# Side-chain swaps in a minibinder for TesB-like acyl-CoA thioesterase 1

Target sequence: MSMHDLELATRPQRRGTDTFDLDIPDGWQQGRGAYGGLPIASLVRAIEQFSDTPDRTLRSFSAELPGPTLVGPAEVRVETIRAGSGQSTLSARLVQGGETRAFAVAVLARPRAPAAATFCELEPPVLRPYRDIPALPGGPFFPVFAQHFEYRTDGPFPFTAGKEARIEGWIKPRHVGSLSCGAHLAAVADAWWPATYSRASAPFLVGTVAYTLQIVGAAEPLDPDAPFAYRARVWVQSEGWFVEQRELWSEDGHLLALNQQTFAIIK

Starting binder sequence: SDEEELAKLAREINEDGFLFIRIDPLTDEEFLYVISIRKPDGEWVRIDVEATEEEAVKKIVEALKEFLSQ

Backbone model:
């Protein structure tokens, strides 16, 4: 089995003016295809390379995931929707075997020099220190992609029929390499099990259909060894669908990103 | 019910261990349920259960009860 860091696993190779090749690695699957964070981070990187504006960093990303991204070759096409004086809007389409597997829109932007106040009213989750919670071991027992991440949690635990669809803990990608903050956070935001499992009393398959990421506390590359605090909640599950709200925090309690995903329950 | 029993066993295992269940499709109607358990001593155990969706919870509960009886 090939152990890729996130940088290698998500690396687009430019083929033409607006096209990139991906080689989706084995060992990152959740079920039939790669976990969603892998193609998503690859799309972020293709968009960043195409835009070639290092002073404009990812602020907003949204994607629809109509099908799984399978191991093997894939193609990405990137288009500029609008390039303004401090803000760019771009789209990217991931195609594999003639099928669209993901479609995304992103905003890359410079900081503004506003007179407006700065605030954050959300408090970080209350967790024991990262090093005081034993890591869950990796290995072939979990979804295959999970071997690339270290998880530390005191609960809530999956399949315990809890009263709340809620999870929290620490997550650390084991090997990051050199990534932009956008690609780094995009990959990590999809890397834990869905919070609805804490409320479940039986296992079931899920798949991400829609994914949004709002980066609010980072612009520079993050420490590749940094853990993140995460908190996720599902307020409503209905008709075999649920929406999960996700948060990523720095180790010292600064909000880095907000993420929201629509999941389908599959079988 | 079998679902109540599964939740009870999951809570018991999580008191000083960890339980996760991965689902791998085998056919249109059959699935492999890969049960991962961390024991109190830190050792990990894998238990594989092949089942239809309808019989899965019952078979998982049976496998967990057998594991815990050892």
């Amino acid at each position: 089995m090939s152990m890729h860091d996130l940088e290698l696993a998500t690396r687009p190779q430019r083929r033409g003016t607006d096209t990139f090749d991906l080689d989706i690695p084995d060992g990152w699957q959740q079920g039939r295809g790669a976990y969603g964070g892998l193609p998503i981070a690859s799309l972020v990187r293709a968009i960043e390379q195409f835009s070639d504006t290092p002073d404009r960093t990812l602020r907003s990303f949204s994607a629809e995931l109509p099908g799984p991204t399978l191991v093997g070759p894939a193609e990405v096409r990137v288009e500029t929707i609008r390039a303004g004086s401090g803000q760019s809007t771009l789209s990217a389409r991931l195609v594999q075997g003639g099928e669209t597997r993901a479609f995304a829109v992103a905003v890359l932007a410079r900081p503004r020099a506003p007179a407006a106040a700065t605030f954050c009213e959300l408090e970080p989750p209350v967790l024991r220190p990262y090093r005081d919670i034993p890591a869950l071991p990796g290995g072939p027992f979990f979804p295959v992609f999970a071997q690339h991440f270290e998880y530390r949690t005191d609960g809530p635990f999956p399949f315990t029929a809890g009263k709340e669809a809620r999870i929290e803990g620490w997550i650390k990608p084991r090997h990051v390499g050199s990534l932009s903050c956008g690609a780094h956070l995009a990959a990590v935001a999809d890397a834990w099990w869905p919070a609805t499992y804490s409320r479940a009393s039986a296992p079931f398959l899920v798949g991400t259909v829609a994914y949004t990421l709002q980066i609010v506390g980072a612009a520079e590359p993050l420490d590749p060894d940094a853990p993140f605090a995460y908190r996720a909640r599902v307020w409503v599950q209905s008709e075999g669908w649920f929406v999960e709200q996700r948060e990523l925090w720095s180790e010292d309690g600064h909000l880095l990103a907000l993420n929201q995903q629509t999941f389908a329950i599959i079988k | 019910s079998d679902e109540e029993e599964l939740a009870k066993l999951a809570r018991e295992i999580n008191e000083d261990g960890f339980l996760f269940i991965r689902i791998d499709p085998l056919t249109d109607e059959e699935f492999l349920y890969v049960i991962s358990i961390r024991k109190p001593d830190g050792e990990w155990v894998r238990i594989d259960v092949e089942a239809t969706e309808e019989e899965a919870v019952k078979k998982i509960v049976e496998a967990l009860k057998e594991f815990l009886s050892q």

The target was TesB-like acyl-CoA thioesterase 1 from Polyangia, and the binder was a 70-residue miniprotein. All structures and binding effects described here were computed, not measured.

## The site

The site consisted mostly of target loops rich in aromatic residues and proline: Leu136 to Pro143, Phe157 to Ala161, Trp193, and Ser201 to Phe204. The binder's first strand lay across them, presenting Phe18, Phe20, Ile21, Arg22 and Ile23, with further contacts from two other strands and two helices.

Each variant was built on, and compared with, the best design so far, called the template. Throughout, residues numbered above 70 belong to the target and the rest to the binder.

## p.Ala7Arg

The swap p.Ala7Arg, in the first helix, was predicted to diminish binding severely. Alanine had rested against target Thr160 and Ala161, whereas the arginine variant could not be placed reliably on the target. Its long, charged side chain probably did not fit where a methyl group had.

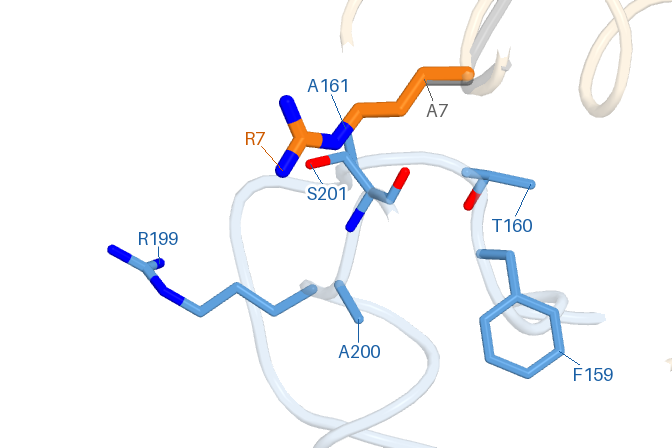
The p.Ala7Arg variant laid onto the template's pose, with the old side chain gray, the new one orange, and target residues including Thr160, Ala161 and Ser201 blue. These views use one predicted model apiece and draw its polar contacts as dashes; a bond that most other predictions lack is treated as absent in the text.

## p.Glu55Asp

In the second helix, p.Glu55Asp left predicted binding about the same. Neither acid made a lasting target contact, so shortening the side chain had little to disturb. The swap was not kept.

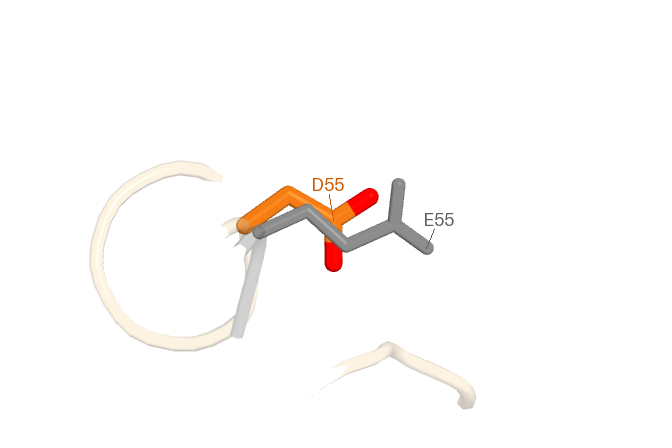
The p.Glu55Asp swap, with no target residue near enough to draw.

## p.Leu6Asn

The first-helix swap p.Leu6Asn was computed to be neutral. Leucine had only grazed the target, while asparagine formed a hydrogen bond to the backbone of Ser201. That bond may merely have repaid the cost of taking the amide out of water. The template retained leucine.

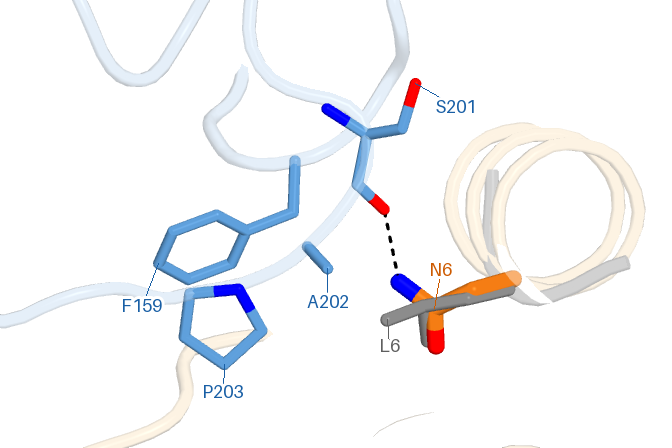
The p.Leu6Asn swap beside target Phe159, Ser201, Ala202 and Pro203.

## p.Arg22Leu

On the first strand, p.Arg22Leu was expected neither to help nor to hurt. Arginine had hydrogen-bonded to the backbone of target Phe142 and leaned on Pro143. Leucine made nonpolar contact with both, apparently an even trade, and was not adopted.

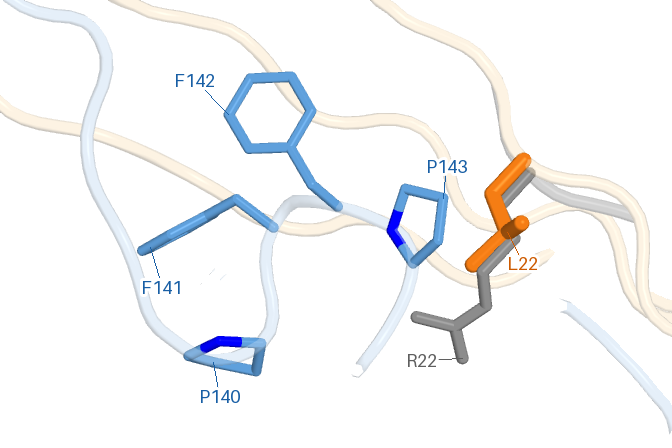
The p.Arg22Leu swap at the target loop from Pro140 to Pro143.

## p.Tyr33Met

With p.Tyr33Met on the second strand, the design was far less likely to bind, by the model. Tyrosine had lain against target Pro203, and methionine yielded no dependable binding arrangement. Aromatic rings pair well with proline, and a flexible chain may have been a poor substitute there or within the binder's own fold.

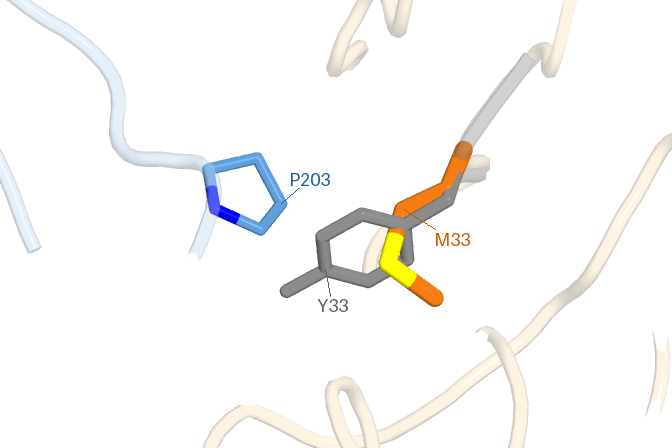
The p.Tyr33Met variant superimposed on the template's pose near target Pro203.

## p.Leu6Asn + p.Ile21Leu

The variant p.Leu6Asn + p.Ile21Leu was predicted to bind much more weakly. Binder Ile21 had touched target Phe159 and Pro203 from the first strand, but now no convincing complex emerged. Since Asn6 alone had been neutral, suspicion fell on Leu21, whose branching may have fitted poorly. A joint effect remained possible.

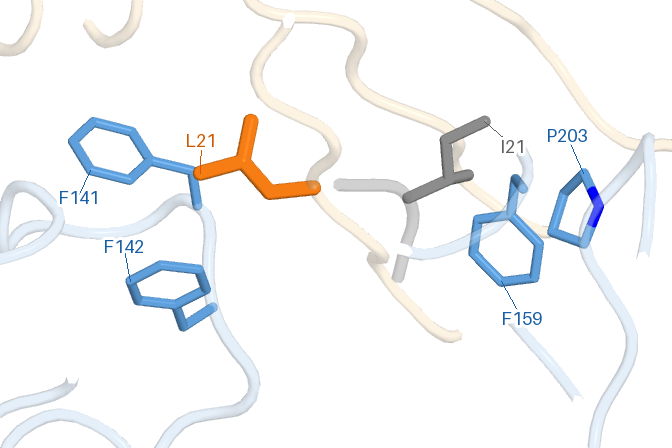
The p.Ile21Leu swap with target Phe141, Phe142, Phe159 and Pro203.

## p.Phe18Asn

The first-strand swap p.Phe18Asn was computed to be highly unfavorable. The ring had nestled among target Leu136, Phe142, Phe157 and Trp193, and without it the binder's placement became uncertain. A small polar amide presumably could not fill this hydrophobic cluster. The starting design remained the template.

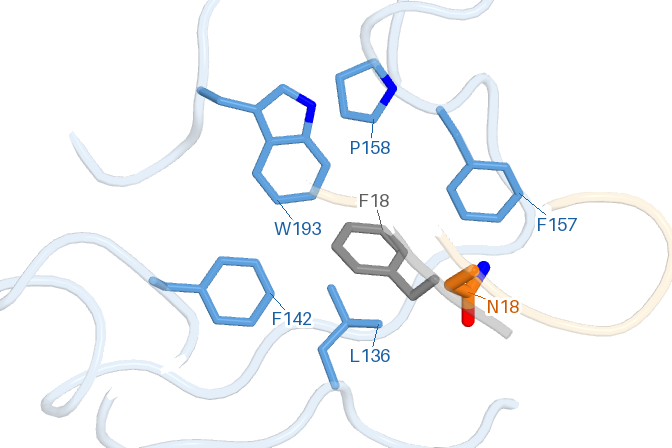
The p.Phe18Asn swap among target Leu136, Phe142, Phe157 and Trp193.

## p.Ala10Ser

In the first helix, p.Ala10Ser was predicted to boost binding. Alanine had scarcely reached the target loop from Pro158 to Thr160. Serine hydrogen-bonded to the backbone of Phe159 and settled against Thr160, suggesting that a small hydroxyl had just the reach to pair with this loop. Nearby, binder Leu6 and Ala7 gained contacts with Ala202 and Ser201, respectively. This variant became the template.

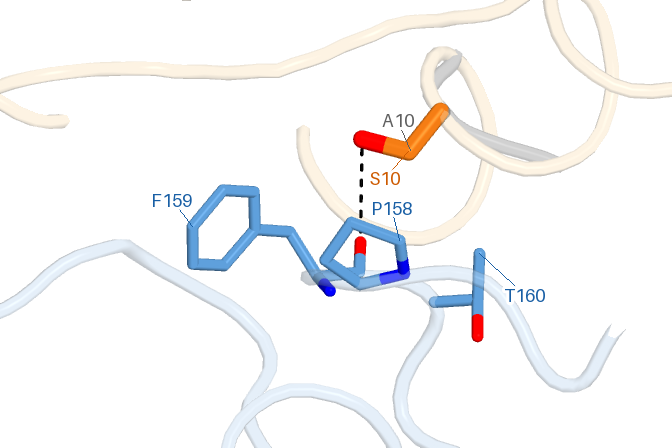
The p.Ala10Ser swap facing target Pro158, Phe159 and Thr160.

## p.Arg46Asn

The third-strand swap p.Arg46Asn was expected to hurt binding. Both side chains touched target Phe141, so the direct contact did not explain the result. Binder Ser36 lost Phe142 and Trp44 lost Gly139, however, hinting at a looser fit between sheet and loop. Arginine stayed.

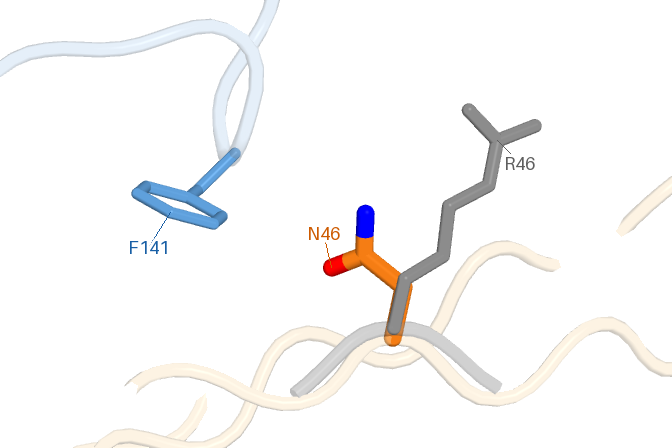
The p.Arg46Asn swap next to target Phe141.

## p.Phe18Ile

The variant p.Phe18Ile was predicted to bind far more weakly and was set aside. Isoleucine still met target Phe157 but no longer reached Leu136, Phe142 or Trp193. Taken with the asparagine result, this suggested that hydrophobicity alone was insufficient and that the cluster needed the breadth of a ring.

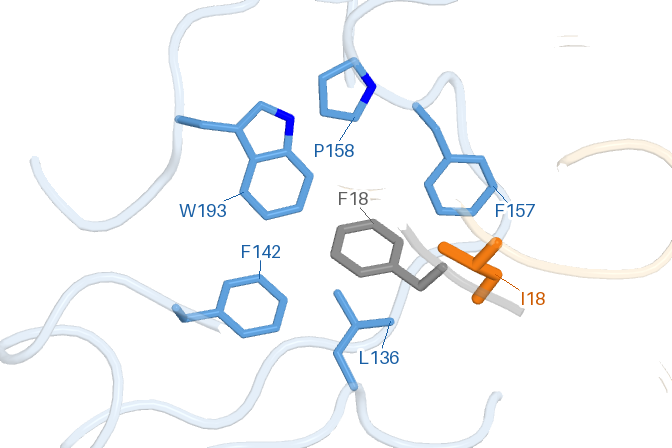
The p.Phe18Ile swap surrounded by target Leu136, Phe142, Phe157 and Trp193.

## p.Ala7Ser

The swap p.Ala7Ser made no appreciable difference to predicted binding. Serine touched target Thr160, Ala161 and Ser201 just as alanine had. The contrast with arginine implied that small size mattered most here. Alanine remained in the template.

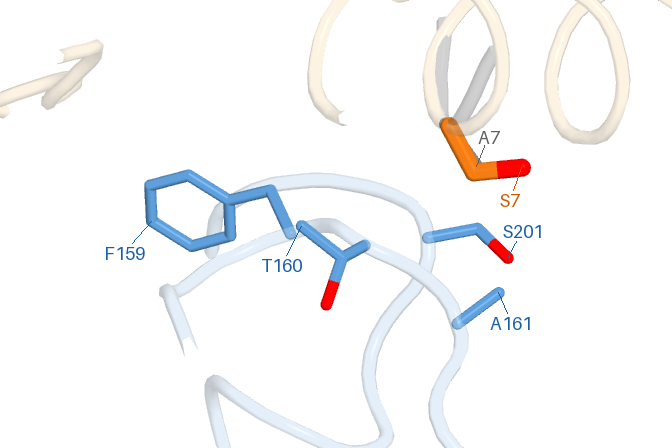
The p.Ala7Ser swap near target Thr160, Ala161 and Ser201.

## p.Arg11Thr + p.Glu53Ser

The pair p.Arg11Thr + p.Glu53Ser, one in each helix, was computed to be unfavorable. Binder Arg11 had hydrogen-bonded to the backbone of target Thr160, which threonine only brushed. Glu53 had lain against the oppositely charged Lys267, whereas serine found no regular partner. Both replacements seemed too short, but their effects could not be separated, and neither was kept.

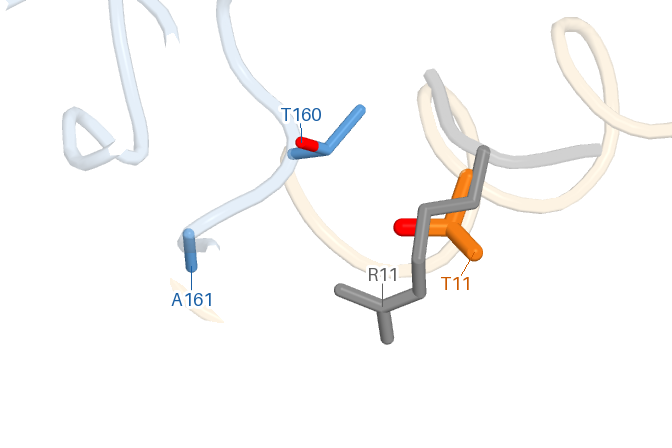
The p.Arg11Thr swap beside target Thr160 and Ala161.

## p.Ile21Met

With p.Ile21Met, the design was more likely to bind, by the model. Methionine kept isoleucine's partners, target Phe159 and Pro203, while binder Leu19 and Phe20 also came against Phe159. Leu6 gained Ser201, although Ala7 lost its contacts. The flexible, unbranched side chain may have let the strand settle differently around Phe159. Met21 joined Ser10 in the template.

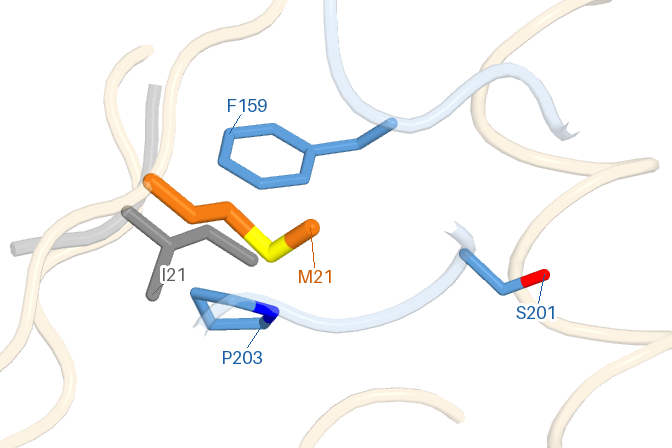
The p.Ile21Met swap with target Phe159, Ser201 and Pro203.

## p.Leu19Ile

On the first strand, p.Leu19Ile was predicted to diminish binding sharply. Isoleucine did not maintain leucine's contact with target Phe159, binder Phe18 lost Trp193, and Arg22 lost a hydrogen bond to the Pro140 backbone. Branching closer to the main chain may have shifted the strand. Leucine was retained.

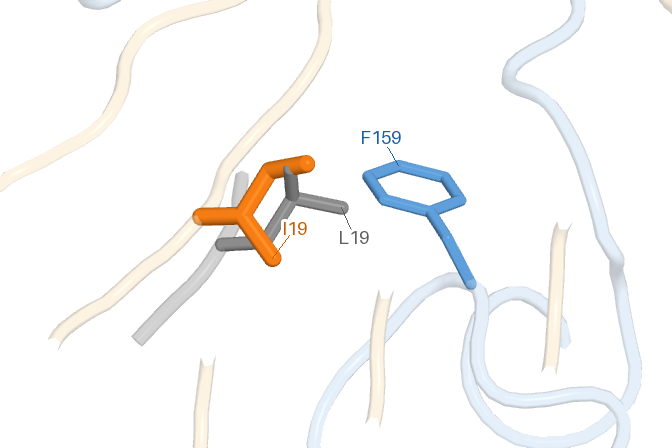
The p.Leu19Ile swap next to target Phe159.

## p.Met21Ile + p.Arg22Phe

The variant p.Met21Ile + p.Arg22Phe was predicted to bind more tightly. The restored Ile21 still met target Phe159 and Pro203, although binder Leu19 and Phe20 parted from Phe159. Phe22 exchanged arginine's backbone hydrogen bonds for packing across Phe141, Phe142 and Pro143, a surface chemically suited to an aromatic ring. Because the swap at position 21 merely undid a favorable one, Phe22 was the likelier source of the gain. Both were carried forward.

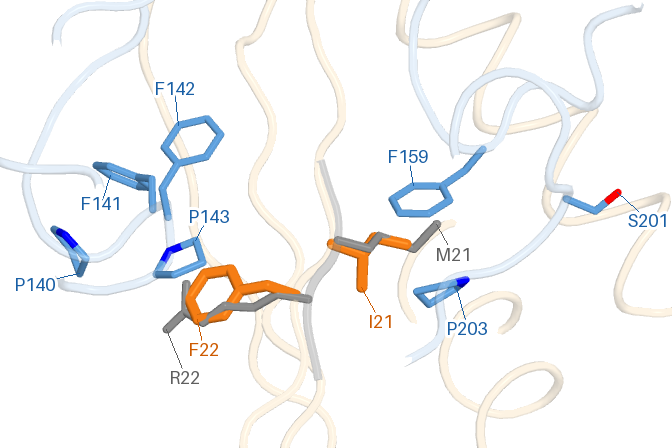
The p.Met21Ile + p.Arg22Phe swaps with target Pro140 to Pro143, Phe159 and Pro203.

## p.Ile23Ala + p.Glu50Ile

Together, p.Ile23Ala + p.Glu50Ile were expected to hurt binding. On the first strand, Ile23 had spanned target Pro203, Phe204 and Leu205, but alanine reached only Leu205. Position 50, on the third strand, had no persistent target contact in either form. Lost packing at position 23 was the simpler explanation, though neither swap was tested alone. The template stood.

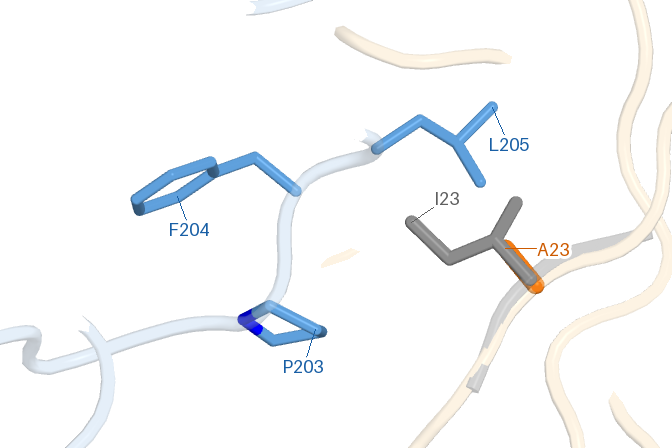
The p.Ile23Ala swap along target Pro203, Phe204 and Leu205.

## p.Phe22Leu

The swap p.Phe22Leu was computed to be strongly unfavorable. Leucine held on to target Pro143 but lost Phe141 and Phe142. Having earlier only matched arginine, it now fell well short of phenylalanine, which suggested that the ring's size and flat face mattered more than simple hydrophobicity. Phe22 stayed.

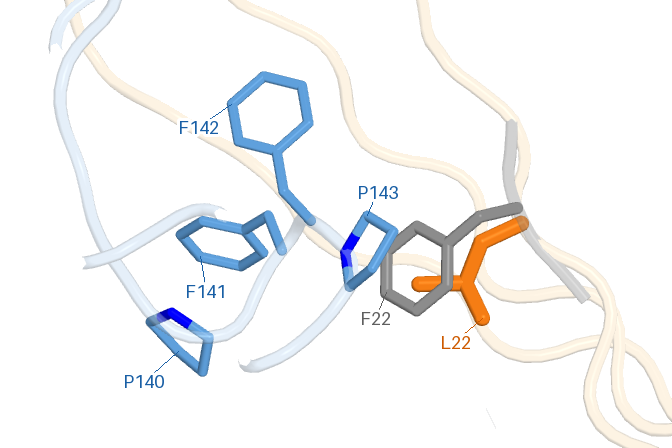
The p.Phe22Leu swap against target Pro140, Phe141, Phe142 and Pro143.

## The final design

The best design carried p.Ala10Ser + p.Arg22Phe relative to the start. It was predicted to bind much more tightly than the starting binder, and its interface was modelled with confidence.

Final binder sequence: SDEEELAKLSREINEDGFLFIFIDPLTDEEFLYVISIRKPDGEWVRIDVEATEEEAVKKIVEALKEFLSQ

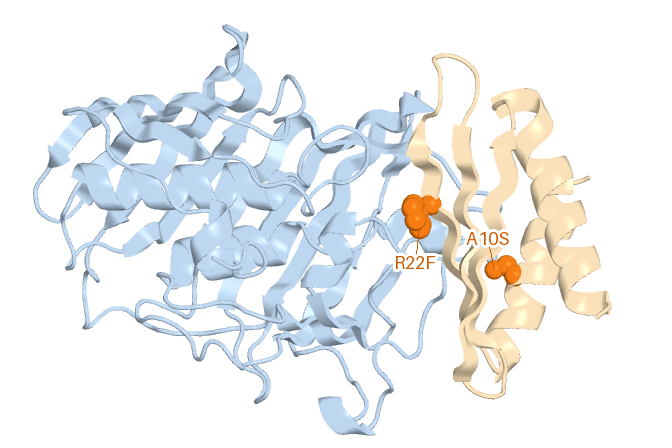
The final complex, with the target pale blue, the binder pale orange, and the side chains of Ser10 and Phe22 as orange spheres.

## What this target wants from a binder

The predictions favored a hydrophobic first strand with aromatic rings at binder positions 18 and 22. Phe18 sat among target Leu136, Phe157 and Trp193, Phe22 covered Phe141 to Pro143, and Phe20, never varied, packed between them. Around target Pro203, the preferred binder residues were isoleucine or methionine at 21, tyrosine at 33 and probably a bulky nonpolar side chain at 23. Methionine at 21 was never tried alongside Phe22.

On the first helix, the predictions favored a small residue at 7 and a serine at 10 able to hydrogen-bond to the target backbone. They also supported keeping Arg46 and, as a pair, Arg11 and Glu53. Positions 6 and 55 tolerated the single swaps tried.

The changes to avoid, by the model, were bulk at 7, loss of the rings at 18, 22 or 33, and exchanges between leucine and isoleucine at 19 and probably 21. On this largely nonpolar site, side-chain shape appeared to matter as much as hydrophobicity.